# Shaping a nanobody against YcgR

Our target was the flagellar brake protein YcgR from Thauera aminoaromatica: MAELSTPSPASPAPLDGGRGDELEKFTLRGARQILQLLQDLITHRGLITAHTGGGHSFMTAVLKVDEERGRVVLDPSPDPQANRRALAAPRLTCVTQLDGIRIQFPLVGLGEGQDKGRPALFAPLPAEMLRLQRREFYRLQVPLAHELSCLLKAEDLARKPVEVSARVIDIGAGGVAVVVPTGAAEFVIGGTLPACRLALPDGEPIELDLEVRNLNRQTQRNGTEQLRVGLRFAALPRAADTRIQRYIFKTERALNAKARGGL

Our starting nanobody was this: DVQLVESGGGLVQAGGSLRLSCAASGFTFSSYAMYWGRQAPGKGREWVSGISSGGGSTAYASSVKGRFTISRDNAKNTLYLQMNNLKPEDTALYYCAKQEWYSGEFPYWGQGTQVTVSS

Here is the predicted structure of the unmutated complex.
Amino acid sequence: MAELSTPSPASPAPLDGGRGDELEKFTLRGARQILQLLQDLITHRGLITAHTGGGHSFMTAVLKVDEERGRVVLDPSPDPQANRRALAAPRLTCVTQLDGIRIQFPLVGLGEGQDKGRPALFAPLPAEMLRLQRREFYRLQVPLAHELSCLLKAEDLARKPVEVSARVIDIGAGGVAVVVPTGAAEFVIGGTLPACRLALPDGEPIELDLEVRNLNRQTQRNGTEQLRVGLRFAALPRAADTRIQRYIFKTERALNAKARGGL
Amino acid sequence: DVQLVESGGGLVQAGGSLRLSCAASGFTFSSYAMYWGRQAPGKGREWVSGISSGGGSTAYASSVKGRFTISRDNAKNTLYLQMNNLKPEDTALYYCAKQEWYSGEFPYWGQGTQVTVSS
């Protein structure tokens, strides 16, 4: 039908990602701080996911910082198409992790060239870098083998109560993300779901109240539609909080042991 | 092609009532949750209320709960906000908004209708 999206990728809408003011306290704008953080990424050989828009991304790394010219030097992709998309993009959104802290920064004005005879990508130093403390925003990706579920008490299209068993895909100190079949229940951002039940591997399910924070429709590879529901814990009892944090810690430790410890 | 047109604003004394409407076109209205937001002079946008696609679930900001009622008429492609016991702090430009399903962002909202509450 009609063209729906003509403009370049824009900042998140205020209602959806209207937490920009919450992120301000994690935003670095000092030149010294930015240079030091980039240098730390170089030292730790951090892999960066560079998002070019339209759902496309490629893996890169900061190779060096050219302080005299005010530029960062990035590793090009081995895929020429990825490099072309990156050069055509109005900006890159770079995302990485350093010691469990999420790092995010924009690069604009990306160009190509050579660094000591080897192909490289160049951009001016970012004007800001976001450094999110992992403890505050950490979400454990739930291993499929754990089969964590949350029983949601919601309403269907006919306004009748319905219980929906939803698979938990991530969990953190402040909430969970779940997936449900499209049409299984009615949800609205800001709505509350009282007396839901979160099933952890050990012990009885935890009864808790949830608030809907975001909704995304997803189409699976097989064409099946599902709904991703972001849920915040409302007024979580101390005992329940303790059980959730213990689950996260135990699972994270097990995953880190398999990935080989370090750093 | 998505179009949201708000109406029903105006000047009202504190304690009074207004009913806002949002006429929707260019999409299947009954398939989307809909939202009201507002922006007071010199302030950022504030979420006010939301309603699910079938009308089965509603949500309100704490500042308006008990005073405002969101509703929809899917046969008429229209969203409503009944505002009772209005206060001077409710003075704002009110707009309706539609979520984009796959991104989860809100790139569609109307131009808004002004509500002014005098003391």

Let's begin with the site, numbering each chain sequentially. The nanobody's CDR1 and CDR2 met a target loop running from Glu186 to Ile189, while CDR3 reached target Arg217 on a strand. None of these nanobodies was made or assayed, so every structure and binding effect is a prediction.

## CDR2 beside the target loop

Round one, T58I in CDR2, gave a predicted gain and became the current lead. Threonine had grazed target Val188, and isoleucine added only a brush with Arg159. The benefit may have come from a shifted pose: binder Ser57 settled against target Val188 and binder Trp101 against target Leu227, although binder Ser53 lost its backbone hydrogen bond to target Glu186.

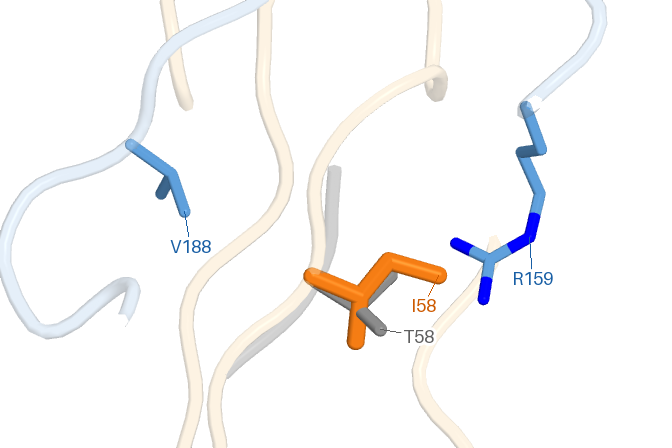
T58I beside target Arg159 and Val188, with the old side chain gray, the new one orange and target residues blue. These views use one predicted model apiece and draw its polar contacts as dashes; a bond that most other predictions lack is treated as absent in the text.

## CDR3 and the neighboring loops

Round two combined A33V in CDR1, the reversion I58T and E100D in CDR3, for a large predicted loss. Binder Ala33 had lightly touched target Val188, and Glu100 had no steady partner. The mutant could not be placed reliably, so contacts offered no explanation.

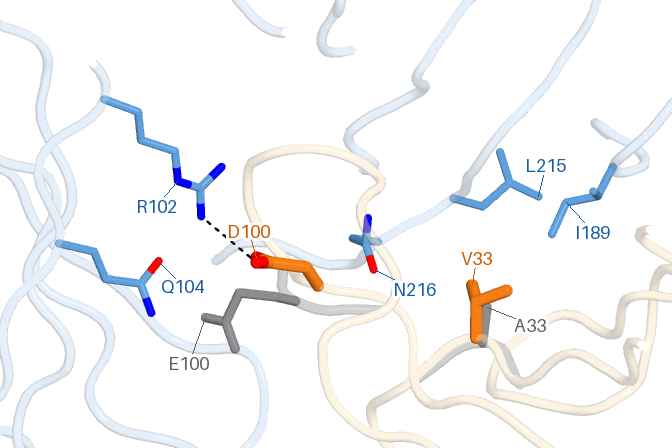
A33V and E100D, with target Ile189, Leu215 and Asn216.

In round three, I58T with the CDR3 mutations E100Y and Y102E made a poorer predicted binder. Binder Tyr102 had rested on target Arg217 and hydrogen-bonded to Glu225. Glutamate there made only glancing contacts, and the new Tyr100 merely skimmed target Leu215, perhaps too little compensation.

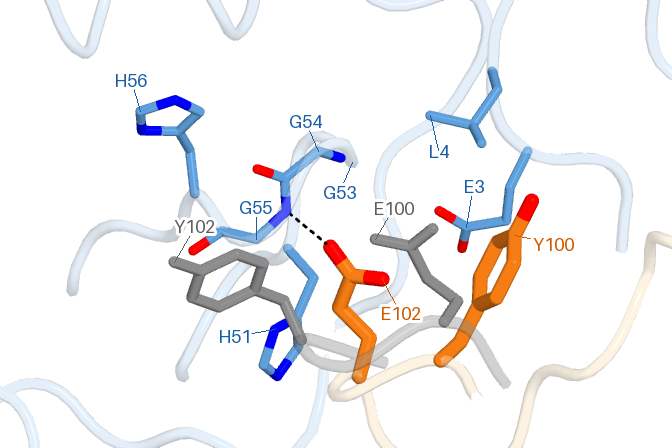
Y102E and E100Y, with target His51 and Gly53 through His56.

Round four put G56H in CDR2 and W101S, Y102S and E105K in CDR3, leaving the nanobody far less likely to bind, by the model. Its Gly56 backbone had bonded to target Glu186, and its Trp101 and Tyr102 had together covered target Leu215, Arg217 and Leu227. No dependable pose remained. Removing those rings was a plausible cause, though no mutation was isolated.

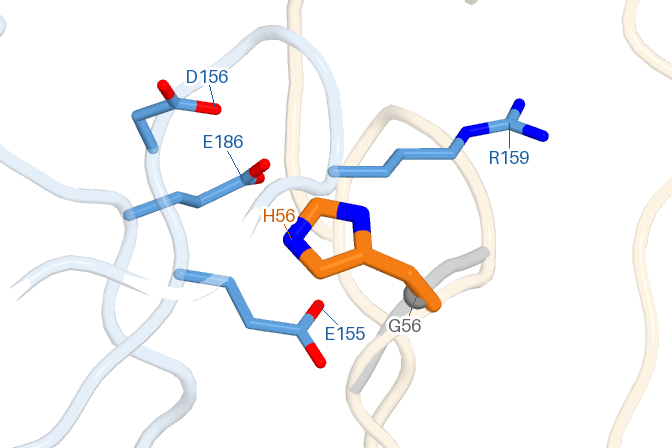
G56H, with target Glu155, Asp156, Arg159 and Glu186.

Round five brought I58T, E100D, Y102E and S103V together for a large predicted gain. Binder position 102 exchanged its tyrosine contacts for a backbone hydrogen bond to target Asn216, while Asp100 and Val103 touched the target only lightly. As the pose shifted, binder Gly104 paired backbones with target Leu215, binder Gly55 bonded to target Arg159, and binder Glu105 formed a salt bridge with target Arg134.

Strands can offer exposed backbone groups, so CDR3 may have found a better alignment along this one. The credit belonged to the combination, which became the current lead, with Thr58 restored.

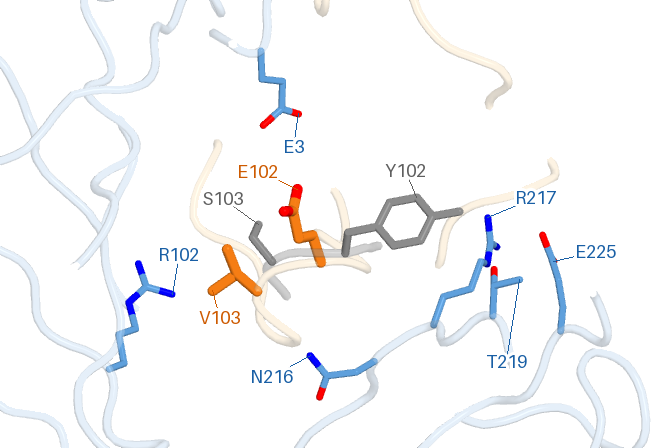
Y102E and S103V, with target Asn216, Arg217 and Glu225.

Round six, A59G in CDR2 plus V103S, produced a much poorer predicted binder. Binder Ala59 had nestled against target Gly190, whereas glycine only skimmed that region in a different pose. Position 103 made faint contacts either way. Losing alanine's methyl group may have removed a close fit and loosened the backbone.

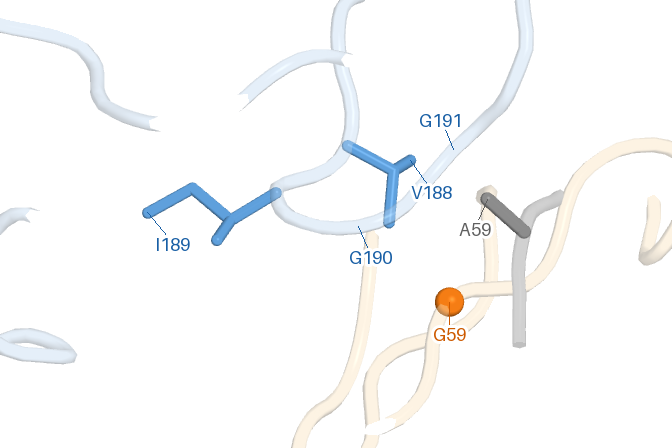
A59G, with target Val188, Ile189, Gly190 and Gly191.

## Around the Arg217 strand

Round seven tried W101Y, V103W and E105Q, and predicted binding was essentially unchanged, so the current lead stayed. Binder Tyr101 preserved tryptophan's contacts, including the backbone pairing with target Arg217. The bulkier Trp103 leaned on target Val95 and Gln97, while neutral Gln105 replaced salt bridges to target Arg102 and Arg134 with a hydrogen bond to the latter.

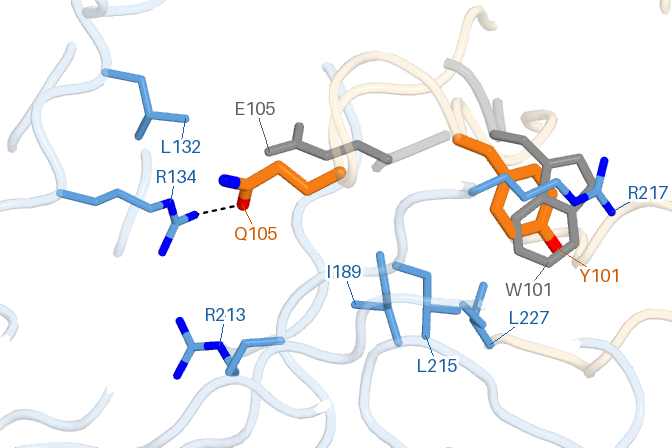
W101Y and E105Q, with target Arg134, Leu215, Arg217 and Leu227.

With V103S and the CDR3 mutation P107D, round eight suffered a large predicted loss. Binder Pro107 had lain against target Pro12 and paired backbones with Ala13, but the mutant had no trustworthy pose. Exchanging a rigid ring for a flexible, charged side chain may have unsettled CDR3.

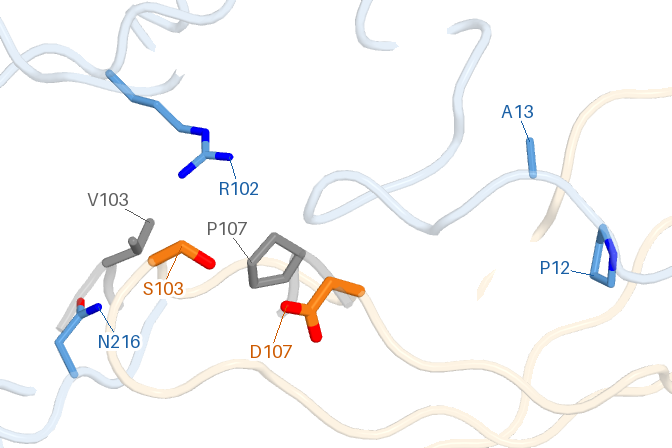
P107D and V103S, with target Pro12, Ala13, Arg102 and Asn216.

Round nine took just W101Y and E105Q, and this better predicted binder became the current lead. Binder Tyr101 kept the old contacts and added target Asn216. Binder Gln105 gave up the salt bridges for a hydrogen bond to the backbone of target Arg213, and binder Gln99 settled onto target Leu215.

Notice that round seven differed only in having Trp103. Despite its extra packing, that residue apparently offset the pair's benefit.

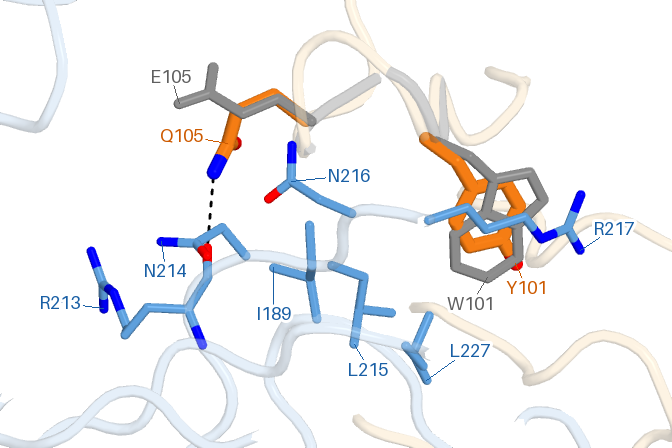
W101Y and E105Q, with target Arg213 through Arg217 and Leu227.

Round ten, S31Q in CDR1, left the nanobody about as likely to bind, by the model, and was not kept. Both residues bonded to target Arg217 through their backbone, which may explain the tolerance. Elsewhere, framework Arg45 gained a salt bridge to target Glu128 but also approached the similarly charged target Arg29.

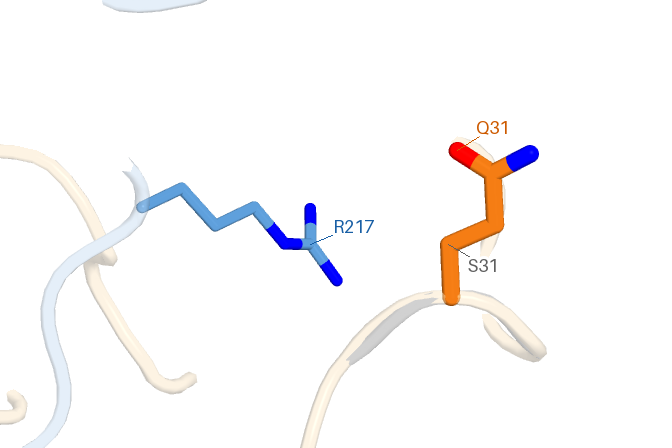
S31Q beside target Arg217.

In round eleven, V103W, Q105T and P107D gave what was probably a predicted loss. Binder Thr105, shorter than glutamine, lacked the bond to target Arg213 and just brushed Ile189. Position 103 still grazed target Asn216. Position 107 had no stable contact before or after, so any effect there was presumably indirect.

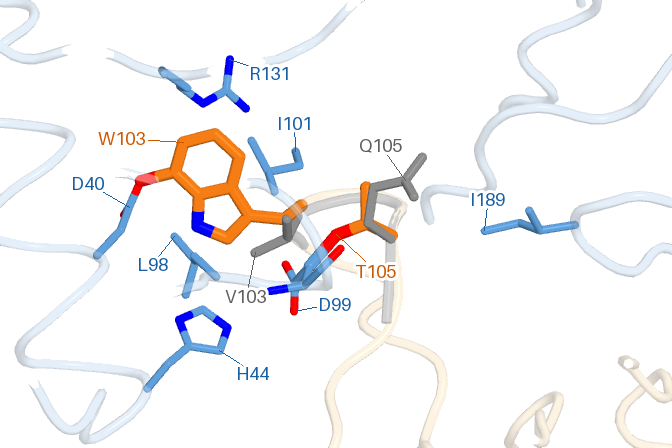
V103W and Q105T, with target Leu98, Ile101 and Ile189.

## Across CDR2 and CDR3

Round twelve paired I51W with T58I in CDR2 and yielded a poorer predicted binder. Both positions stayed marginal to the interface. In the shifted pose, binder Trp47 and Ser57 gained contacts with the target loop, but binder Ala59 lost its seat on target Gly190. That echoed round six and hinted that this small contact mattered.

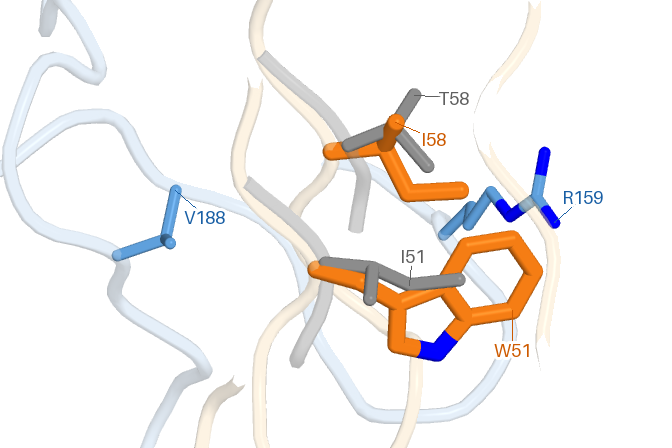
I51W and T58I, with target Arg159 and Val188.

Round thirteen joined S53H in CDR2 to V103S and Q105T, with no clear predicted gain or loss. Binder His53 hydrogen-bonded to target Glu186, which serine had scarcely reached, while Thr105 lacked the bond to target Arg213. Those effects may have balanced, and the current lead remained.

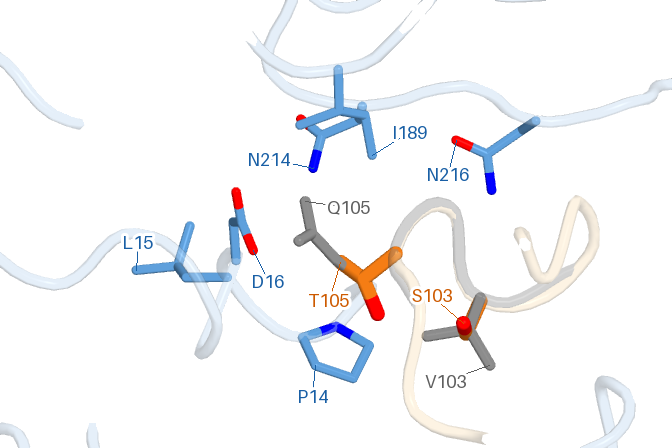
Q105T and V103S, with target Ile189, Asn214 and Asn216.

Round fourteen, E102L with V103S and Q105T, gave a comparable predicted binder and was not carried forward. The bond to target Arg213 disappeared again, and position 103 still skimmed target Asn216. Binder Leu102 kept glutamate's backbone bond to that asparagine, suggesting that the charge was dispensable.

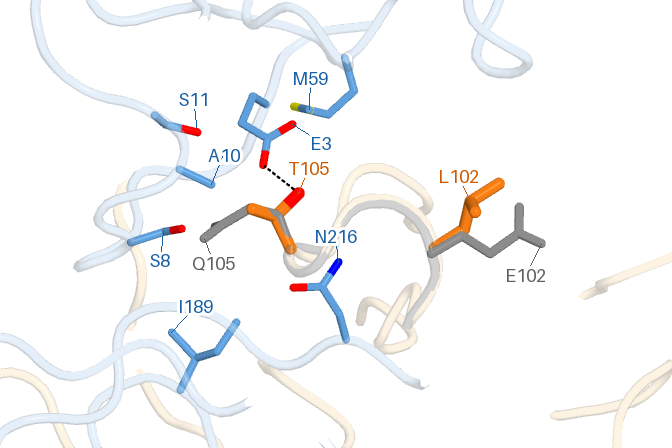
Q105T and E102L, with target Met59, Ile189 and Asn216.

## The whole interface

The best design came from round nine and was a far better predicted binder than the start, with a confidently modelled interface. It carried E100D, W101Y, Y102E, S103V and E105Q: DVQLVESGGGLVQAGGSLRLSCAASGFTFSSYAMYWGRQAPGKGREWVSGISSGGGSTAYASSVKGRFTISRDNAKNTLYLQMNNLKPEDTALYYCAKQDYEVGQFPYWGQGTQVTVSS

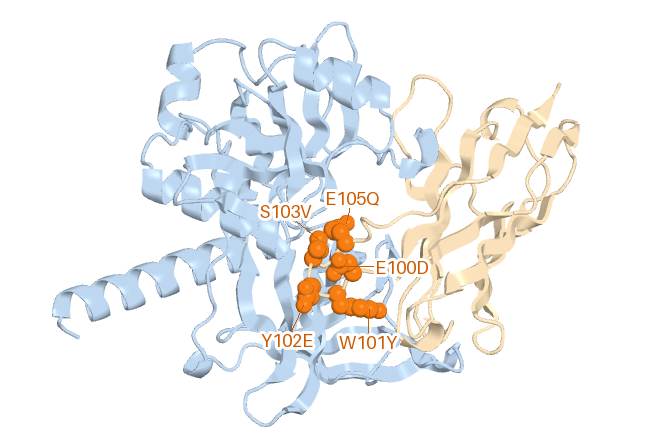
The final complex, with the target pale blue, the binder pale orange and the side chains that differ from the start as orange spheres.

So what did this target want? Around its loop, the predictions favored binder Tyr35 and Phe106 against hydrophobic target Ile189, and CDR2 serine and glycine hydrogen bonds to target Glu186. Binder Trp47 and small Ala59 covered target Gly190.

Along the target's Arg213 to Arg217 strand, they favored backbone hydrogen bonds from binder positions 101, 102 and 104, with an aromatic ring at 101, best as tyrosine alongside Gln105. Binder positions 31, 53, 102, 103 and 105 tolerated some alternatives.

The predictions argued against bulky Trp103. Less certainly, since the mutations came in groups, they also discouraged serine at 101, tryptophan at 51, glycine at 59 and aspartate in place of Pro107.